The target is a DUF4397 domain-containing protein from Chitinophagaceae, and the binder is a nanobody. Residues are numbered in order along each chain as shown.

Target sequence: MRALVLGDDLTAPAAGKAHIRFLHLSPDAPNVDIELARTGASSINLTNIPYVGPTPAANLNVFTPVDAGDYTVNVRAAGTSPVVLTAPLTFTAGKIYTIYARGLLANGVGTADGLGASVILHN

Starting binder sequence: EVQLVESGGGLVQPGGSLRLSCAASGFTVSDYLVAWFRQAPGKEREGVSGIQEGLRITYYADSVKGRFTISSDNAKNTVYLQMNSLRPEDTAVYYCARGPDGTPPPLEEEYMGYWGKGTLVTVSS

Predicted starting complex, target first:
Amino acid sequence: MRALVLGDDLTAPAAGKAHIRFLHLSPDAPNVDIELARTGASSINLTNIPYVGPTPAANLNVFTPVDAGDYTVNVRAAGTSPVVLTAPLTFTAGKIYTIYARGLLANGVGTADGLGASVILHN
Amino acid sequence: EVQLVESGGGLVQPGGSLRLSCAASGFTVSDYLVAWFRQAPGKEREGVSGIQEGLRITYYADSVKGRFTISSDNAKNTVYLQMNSLRPEDTAVYYCARGPDGTPPPLEEEYMGYWGKGTLVTVSS
Repeated sequence: MRALVLGDDLTAPAAGKAHIRFLHLSPDAPNVDIELARTGASSINLTNIPYVGPTPAANLNVFTPVDAGDYTVNVRAAGTSPVVLTAPLTFTAGKIYTIYARGLLANGVGTADGLGASVILHN
Repeated sequence: EVQLVESGGGLVQPGGSLRLSCAASGFTVSDYLVAWFRQAPGKEREGVSGIQEGLRITYYADSVKGRFTISSDNAKNTVYLQMNSLRPEDTAVYYCARGPDGTPPPLEEEYMGYWGKGTLVTVSS
């Protein structure tokens, strides 16, 4: 087993914004498409995100500013239409988050040891 | 010199499709947010869709989600907007714009630094 160590850019978000980063840490799941949807606003989509691997690509360790608010997070196998995992997620202004897919797809979706999503608040 | 040249606009019937192209020069499209905005007669210019391919991020306005698809072709340094299931309310001048270097800003007009001249899309019988 090998620890994944990432540098965190904790630059304060601009007024009304939060910062988010998504990491794919489910080793047996395919690449994923992630949709962050909010009614009445633009959706933010992360496409074809691979499992992080032993040496994470620099572009996968970048925080992205988003409007604060209540979102629905939808996860799909990359390039497909069916949603395989969905969850509500609230981003509070001024806060910095990492969202990660974790667990084993072989253990089911949404189970304790299966494919799911978790959130780290950095500040 | 940064340039953005839109093409592909035209007249199309409701339910039809168009593909807009934004040919970029003076920068690499995958390194920046490249976005489509539109301005209908009598309305403010609004964000439609954006892509920063190098960070694997796309944006879609709620009104176009499921109907429009943004993509890029890095070999041609070009961003595309595939518009399907067009409606009369999609009638507008469509502009290509580029955001600043680095982390993409919100899909809002005031964060764009460079603009094309626009291409007219008319959806009418």

Every structure and every effect on binding described here comes from computation, a model's reasonable guess and not a laboratory measurement.

## Mutant 1: L55Y, R56L, T58V, T103L

Three edits fall in the binder's CDR2 and one, T103L, in CDR3. L55 rests against the target's N59, and T103 against P65. R56 pairs backbone to backbone with T47, sends a side-chain H-bond to the backbone of N48 and covers I49. T58 holds N45 through backbone H-bonds. What happens when all four change at once?

The mutant is predicted to weaken binding by a large margin, so the best design so far is still the start. The model can't place the altered residues reliably, which leaves no new contacts to read. One likely factor is that leucine at 56 is nonpolar and can't replace arginine's side-chain H-bond.

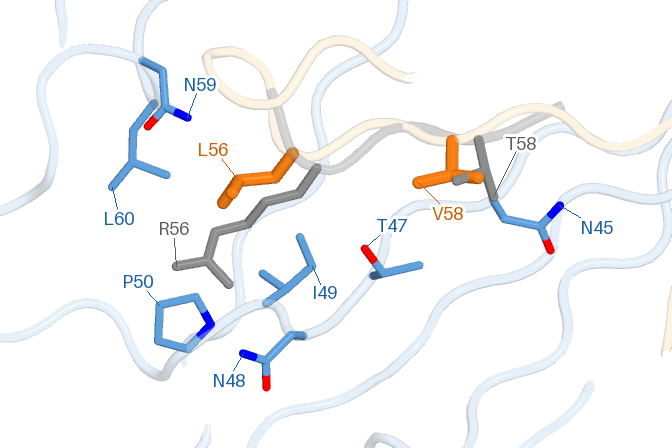
The binder's R56L and T58V edits, old side chains in gray and new ones in orange, near the target's N45, T47, N48 and I49 in blue. The close-ups each come from a single predicted structure, whose polar contacts are dashed; only those that persist from model to model count as bonds in the text.

## Mutant 2: G54M, Y111D

G54 sits in CDR2, where its backbone H-bonds to the target's N59. Y111, in CDR3, has no lasting contact with the target. Does a long, nonpolar side chain at 54, paired with a negative charge at 111, help?

Predicted affinity falls sharply, and neither edit is kept. Again the model offers no dependable placement for either new residue. The contacts don't say which edit does the harm, or why.

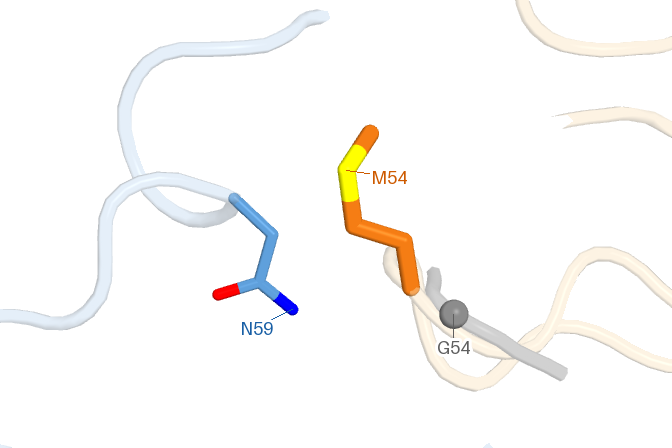
The binder's G54M edit beside the target's N59.

## Mutant 3: R56T, I57Y, Y59I, L107T

Here three neighbors in CDR2 change together with L107 in CDR3. R56 has the T47, N48 and I49 contacts already described. I57 lies against the target's L46 and T64, Y59 covers I44, and L107 only grazes S42. Can this strip of CDR2 be rebuilt?

Not in this form: the model predicts much weaker binding, and the starting design remains the best. No trustworthy contacts emerge for the new residues. Threonine is shorter than arginine and uncharged, so it probably can't do the same work at 56, though the other three edits may share the blame.

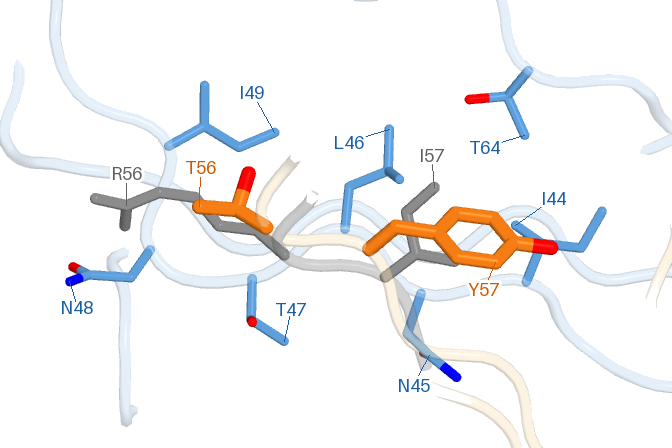
The binder's R56T and I57Y edits near the target's L46, T47, N48, I49 and T64.

## Mutant 4: R56T, E108Y

R56T returns, this time with only one companion. E108, in CDR3, is a negative residue sitting close to the target's D67, which is also negative. Does removing that clash of like charges make up for the loss of the arginine?

It doesn't appear to. Predicted affinity drops a long way, and both edits are discarded. The new side chains have no reliable placement. The loss of arginine's length and charge is again a plausible cause, but E108Y can't be cleared.

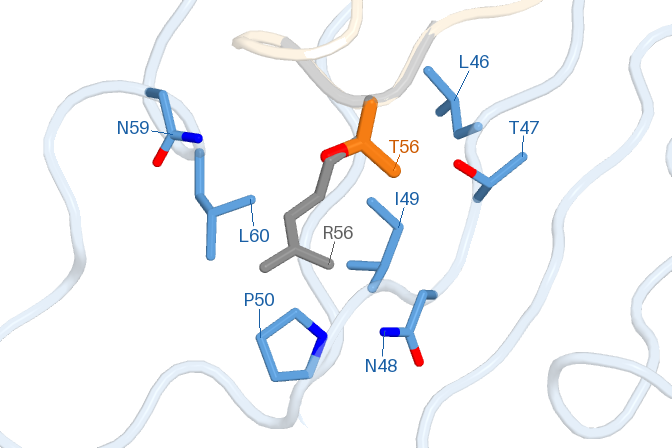
The binder's R56T edit, laid onto the earlier design's pose, near the target's T47, N48 and I49.

## Mutant 5: R56S, P104I

Serine is smaller still than threonine. It replaces R56, with its grip on T47, N48 and I49, while P104 in CDR3, which lightly meets the target's T64 and P65, becomes isoleucine. Is a small polar residue enough at 56?

This mutant, too, is predicted to weaken binding greatly, and the start stays in front. The model settles on no clear position for either residue. Serine is polar but short, so it probably can't reach what arginine reaches.

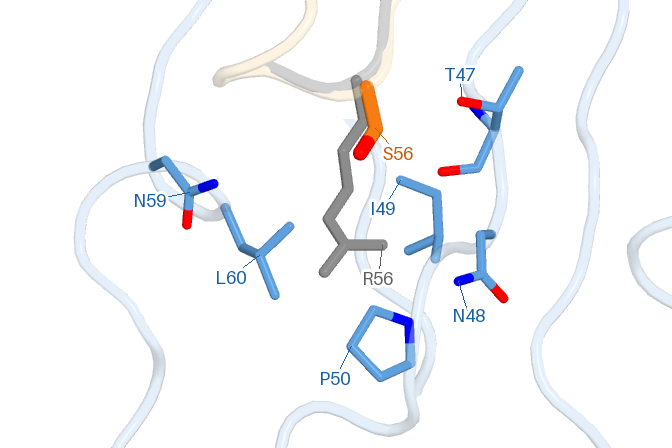
The binder's R56S edit, laid onto the earlier design's pose, near the target's T47, N48 and I49.

## Mutant 6: P105A, Y111D

Both edits are in CDR3, and neither P105 nor Y111 has a lasting contact with the target. Can changing two residues that seem to do nothing at the interface matter?

Yes: the pair is predicted to strengthen binding, and both edits are carried forward. A105 now lightly meets the target's P65, while D111 still touches nothing. That small contact hardly explains the gain. Y111D also appeared in mutant 2, so its new charge isn't ruinous in every setting.

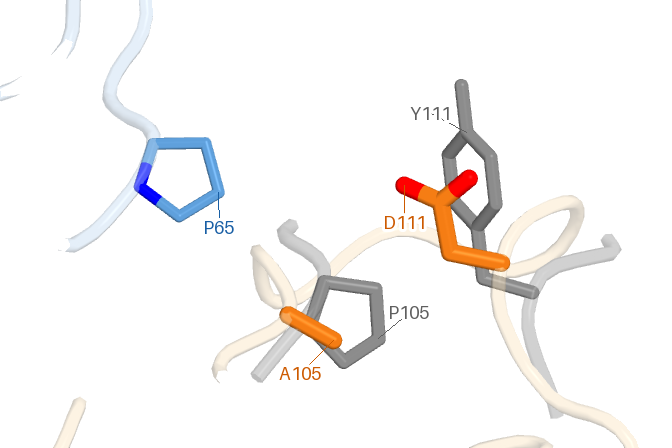
The binder's P105A and Y111D edits, with the target's P65.

## Mutant 7: G54R, L55N, G99D, P106F

In CDR2, G54 makes its backbone H-bond to the target's N59, and L55 rests on N59 and V62. In CDR3, G99 is free of the target and P106 lies against P65. Does a large aromatic ring at 106 earn its place alongside the other three edits?

Predicted affinity falls, and none of the four is kept. F106 does spread over K17, P65, V66 and D67, and R54 retains the backbone H-bond. But N55 has only a faint hold on N59 and V62, and the binder's E108 loses its salt bridge with K17. Asparagine is smaller and more polar than leucine, which probably suits V62 less well.

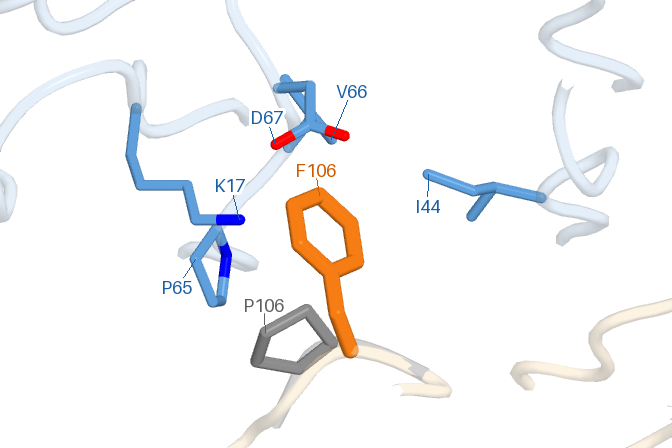
The binder's P106F edit near the target's K17, P65, V66 and D67.

## Mutant 8: G54Q, Y59L

G54 still offers its backbone to the target's N59, and Y59, also in CDR2, covers I44. Will leucine, nonpolar but without a ring, serve as well as tyrosine against an isoleucine?

The mutant is predicted to weaken binding, so the best design so far stands. Q54 keeps the backbone H-bond and L59 still covers I44, while P106 loses its contact with P65. The loss of tyrosine's aromatic ring may contribute, but the contacts alone don't settle it.

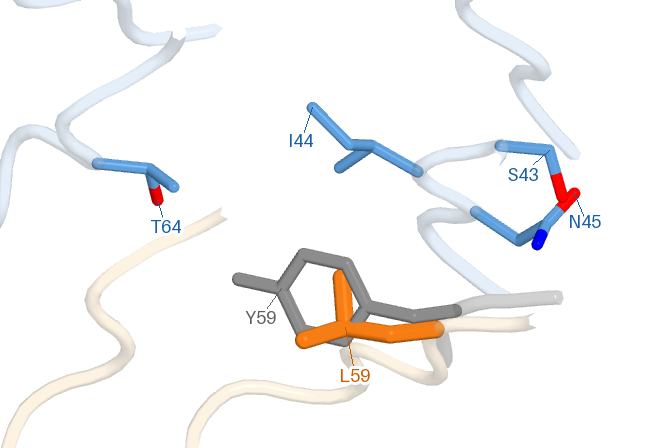
The binder's Y59L edit near the target's I44 and its neighbors S43, N45 and T64.

## Mutant 9: R56N, P106V

R56 holds T47, N48 and I49 on the target, and P106 in CDR3 rests on P65. Asparagine can form H-bonds, and valine is nonpolar like proline. Are these gentler swaps tolerated?

The model says no, with a large predicted loss of affinity, and both edits are dropped. Neither new residue can be placed with confidence. Asparagine keeps some polarity but lacks arginine's reach and positive charge, a likely weakness at 56.

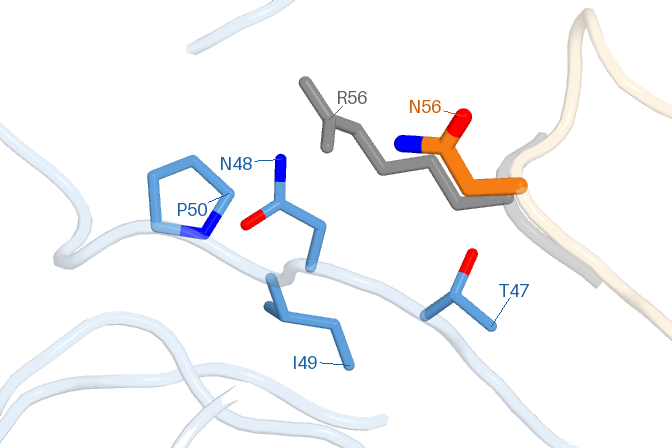
The binder's R56N edit near the target's T47, N48 and I49.

## Mutant 10: L55Y, T103R

L55 in CDR2 lies on the target's N59 and V62, and T103 in CDR3 has no lasting contact in the best design so far. What do a larger aromatic residue at 55 and a positive charge at 103 bring?

Together they are predicted to strengthen binding by a wide margin, and both are carried forward. Y55 covers the same N59 and V62, R103 touches nothing yet, and R56 gains contact with T47 and L60. Tyrosine's larger, partly polar side chain may suit this patch, but the two edits can't be separated.

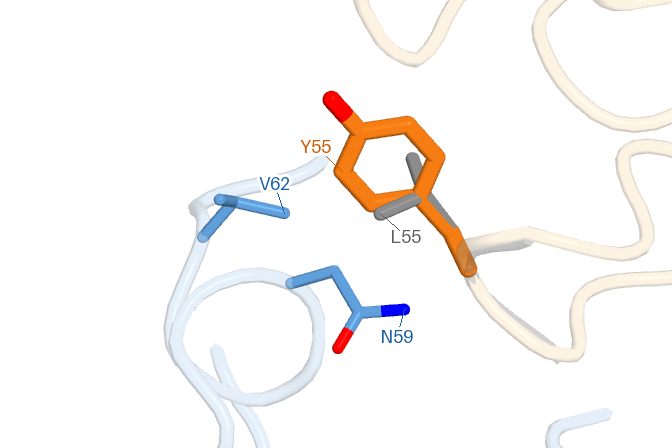
The binder's L55Y edit near the target's N59 and V62.

## Mutant 11: G54F, Y55F

Now the new tyrosine is edited. Y55 lies on the target's N59 and V62, beside G54 with its backbone H-bond to N59. Y55F removes only a hydroxyl, while G54F adds a whole ring. Is more nonpolar surface better?

Predicted affinity falls steeply, and Y55 and G54 are retained. F55 meets the same two residues, and F54 keeps the H-bond and adds contact with N59, yet R56 loses its side-chain contact with T47. The missing hydroxyl could matter, but G54F may be just as responsible.

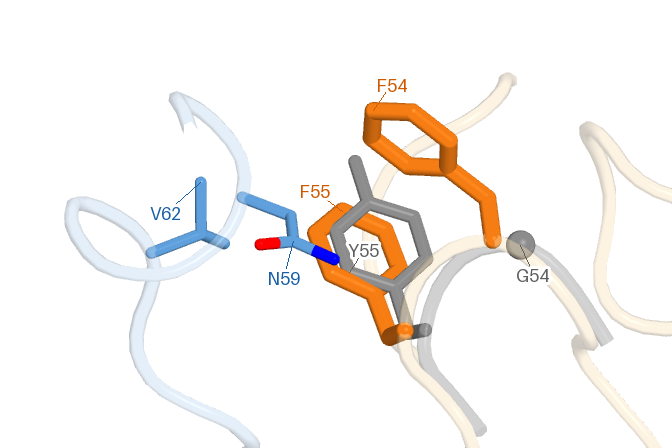
The binder's G54F and Y55F edits near the target's N59 and V62.

## Mutant 12: R56I, T58L

R56 now covers T47, N48, I49 and L60 on the target, besides its H-bonds to T47 and N48. T58 makes backbone H-bonds to N45. Can two nonpolar side chains hold this edge?

Binding is predicted to be far weaker, and the best design so far doesn't change. No reliable contacts can be read for I56 or L58. Isoleucine can't supply arginine's side-chain H-bond, which may be part of the reason.

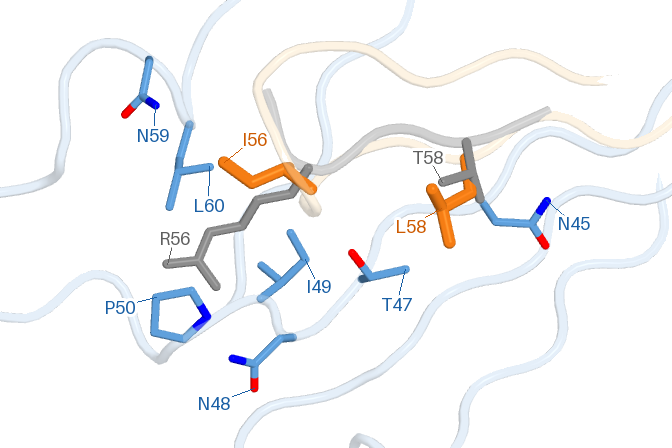
The binder's R56I and T58L edits, laid onto the earlier design's pose, near the target's N45, T47, N48 and I49.

## Mutant 13: G54N, G102S, A105G, P106L

G54 H-bonds to the target's N59 through its backbone, G102 touches nothing, A105 lightly meets P65, and P106 rests on P65. Does leucine at 106 find more to hold?

It does, but predicted affinity stays about level, so these edits aren't adopted. L106 reaches K17 and V66 as well as P65, while N54 and G105 keep the old contacts and S102 remains free. The added nonpolar contact brings no clear benefit, at least in this company.

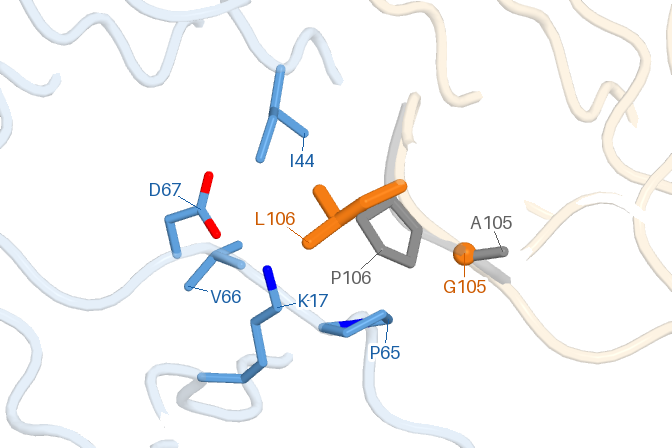
The binder's A105G and P106L edits near the target's K17, P65 and V66.

## Mutant 14: G54R, Y55N

The pair sits side by side in CDR2, G54 with its backbone H-bond to the target's N59 and Y55 lying on N59 and V62. Can asparagine stand in for the tyrosine?

This mutant is predicted to weaken binding, and Y55 stays. R54 preserves the backbone H-bond, but N55 has only slight contact with N59 and V62, and R56 loses its side-chain contact with T47. Asparagine is smaller and has no ring, so it probably covers this patch poorly.

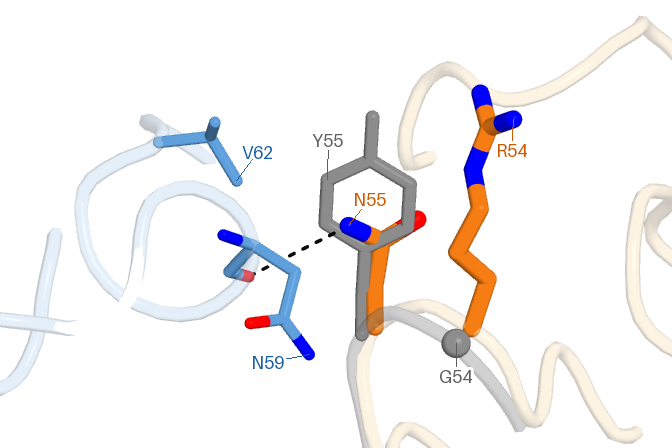
The binder's G54R and Y55N edits near the target's N59 and V62.

## Mutant 15: G54M, G102T, P106S, E108D

G54 has its backbone H-bond to the target's N59, G102 is free, and P106 rests on P65. E108 forms a salt bridge with K17 while lying near the like-charged D67. What follows when all four change?

Predicted affinity rises, and all four edits are carried forward. M54 gives up the H-bond for light contact with N59 and L60, S106 just meets D67, and T102 and D108 touch nothing. Meanwhile R103 gains H-bonds to T64 and to the backbone of F63. Those new polar contacts may outweigh the lost salt bridge, though no single edit can claim the gain.

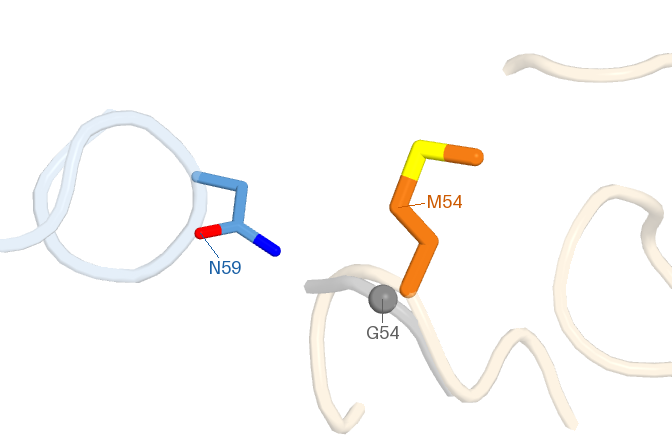
The binder's G54M edit beside the target's N59.

## Mutant 16: P104D, A105H

Both edits are in CDR3. P104 lightly meets the target's P65, and A105 now lies on K17 and V66. How does this stretch take a negative charge and a bulkier, polar ring?

Badly, by the model's reckoning: binding is predicted to be much weaker, and P104 and A105 remain. D104 touches nothing and H105 only brushes P65. R56 regains I49, but Y55 loses V62. More polar side chains probably suit nonpolar P65 and V66 less well.

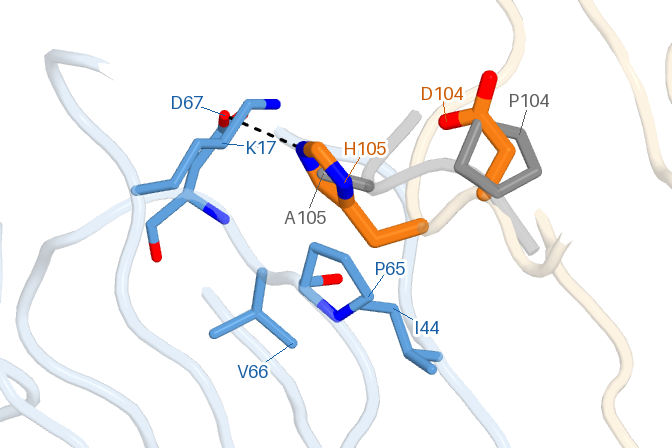
The binder's P104D and A105H edits near the target's K17, P65 and V66.

## Mutant 17: M54I, Y55F

M54 has light contact with the target's N59 and L60, and Y55 lies on N59 and V62. Does a more compact nonpolar residue at 54 work with phenylalanine next door?

Predicted affinity falls heavily, so M54 and Y55 are kept. I54 restores the backbone H-bond to N59, and F55 covers the same residues as before. The contacts therefore don't explain the drop. Loss of the tyrosine hydroxyl is a reasonable suspect, since mutant 11 shares that edit.

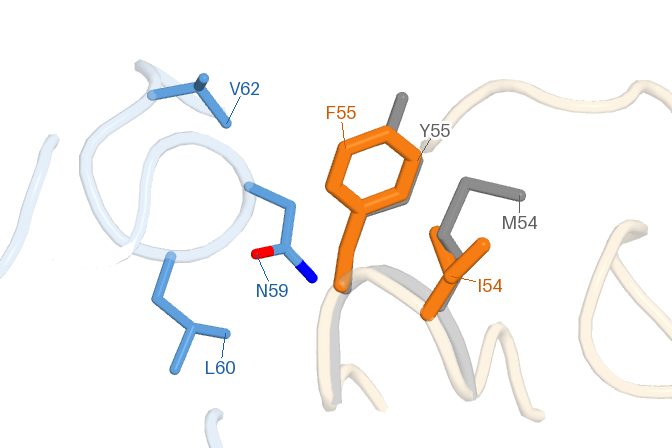
The binder's M54I and Y55F edits near the target's N59, L60 and V62.

## Mutant 18: Y59E, S106G

Y59 covers the target's I44, and S106 lightly meets D67. Is a charged residue acceptable at 59 if it finds an H-bond?

The mutant is predicted to weaken binding, and neither edit is kept. E59 does H-bond to S42 and still touches I44, and G106 lightly meets P65. However, K65 loses its salt bridge with E35, and R103 its H-bond to the backbone of F63. A negative charge is probably a poorer match for nonpolar I44 than an aromatic ring.

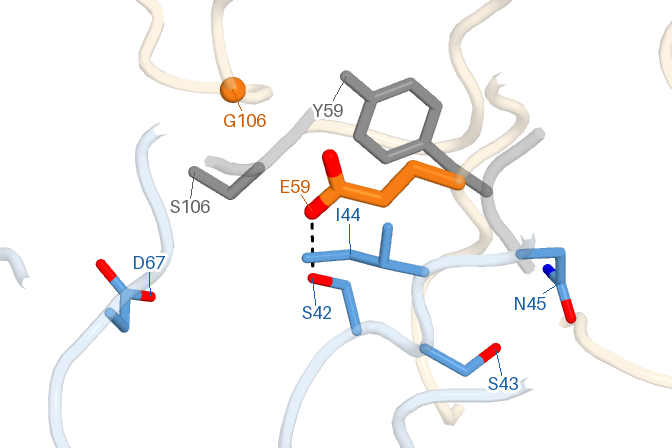
The binder's Y59E and S106G edits near the target's S42, I44 and D67.

## What this target wants

The best design overall is mutant 15, which carries G54M, L55Y, G102T, T103R, P105A, P106S, E108D and Y111D. Its predicted affinity is far above the start's.

Final binder sequence: EVQLVESGGGLVQPGGSLRLSCAASGFTVSDYLVAWFRQAPGKEREGVSGIQEMYRITYYADSVKGRFTISSDNAKNTVYLQMNSLRPEDTAVYYCARGPDTRPASLDEEDMGYWGKGTLVTVSS

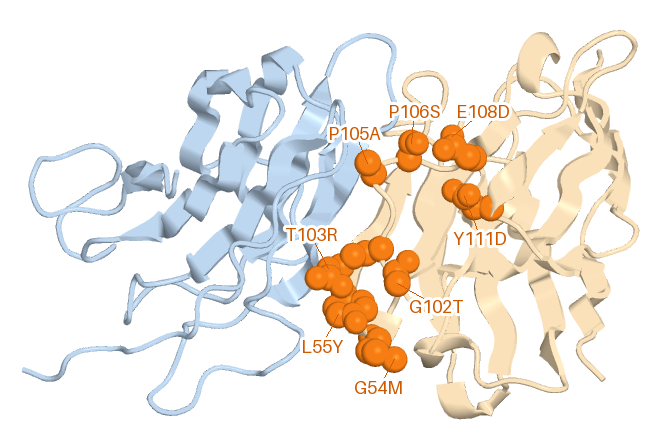
The whole final complex, target in pale blue and binder in pale orange, with side chains that differ from the start as orange spheres.

The predictions favor a CDR2 that lies along the target's 43–49 stretch and reaches N59 and V62. Position 56 wants arginine, long, positive and able to H-bond: leucine, threonine, serine, asparagine and isoleucine all came with large predicted losses, though never alone. Position 55 favors tyrosine. Asparagine loses contact there, and phenylalanine fared badly twice, each time with an edit at 54. Position 59 also favors tyrosine over I44, with the same caution about accompanying edits. T58 works through its backbone, so its side chain's role is unclear.

Position 54 is harder to read, since methionine appears in both a poor mutant and the best one. In CDR3, arginine at 103 can reach F63 and T64, small alanine suits 105 beside K17 and V66, and 106 gains nothing clear from bulk. Y60, D62 and K65 hold S43, G40 and E35 and were never edited, so keeping them is the cautious choice.

What to avoid, on these predictions, is trading R56 for anything shorter or uncharged, shrinking Y55, placing charge against I44, or judging a design by how much it touches.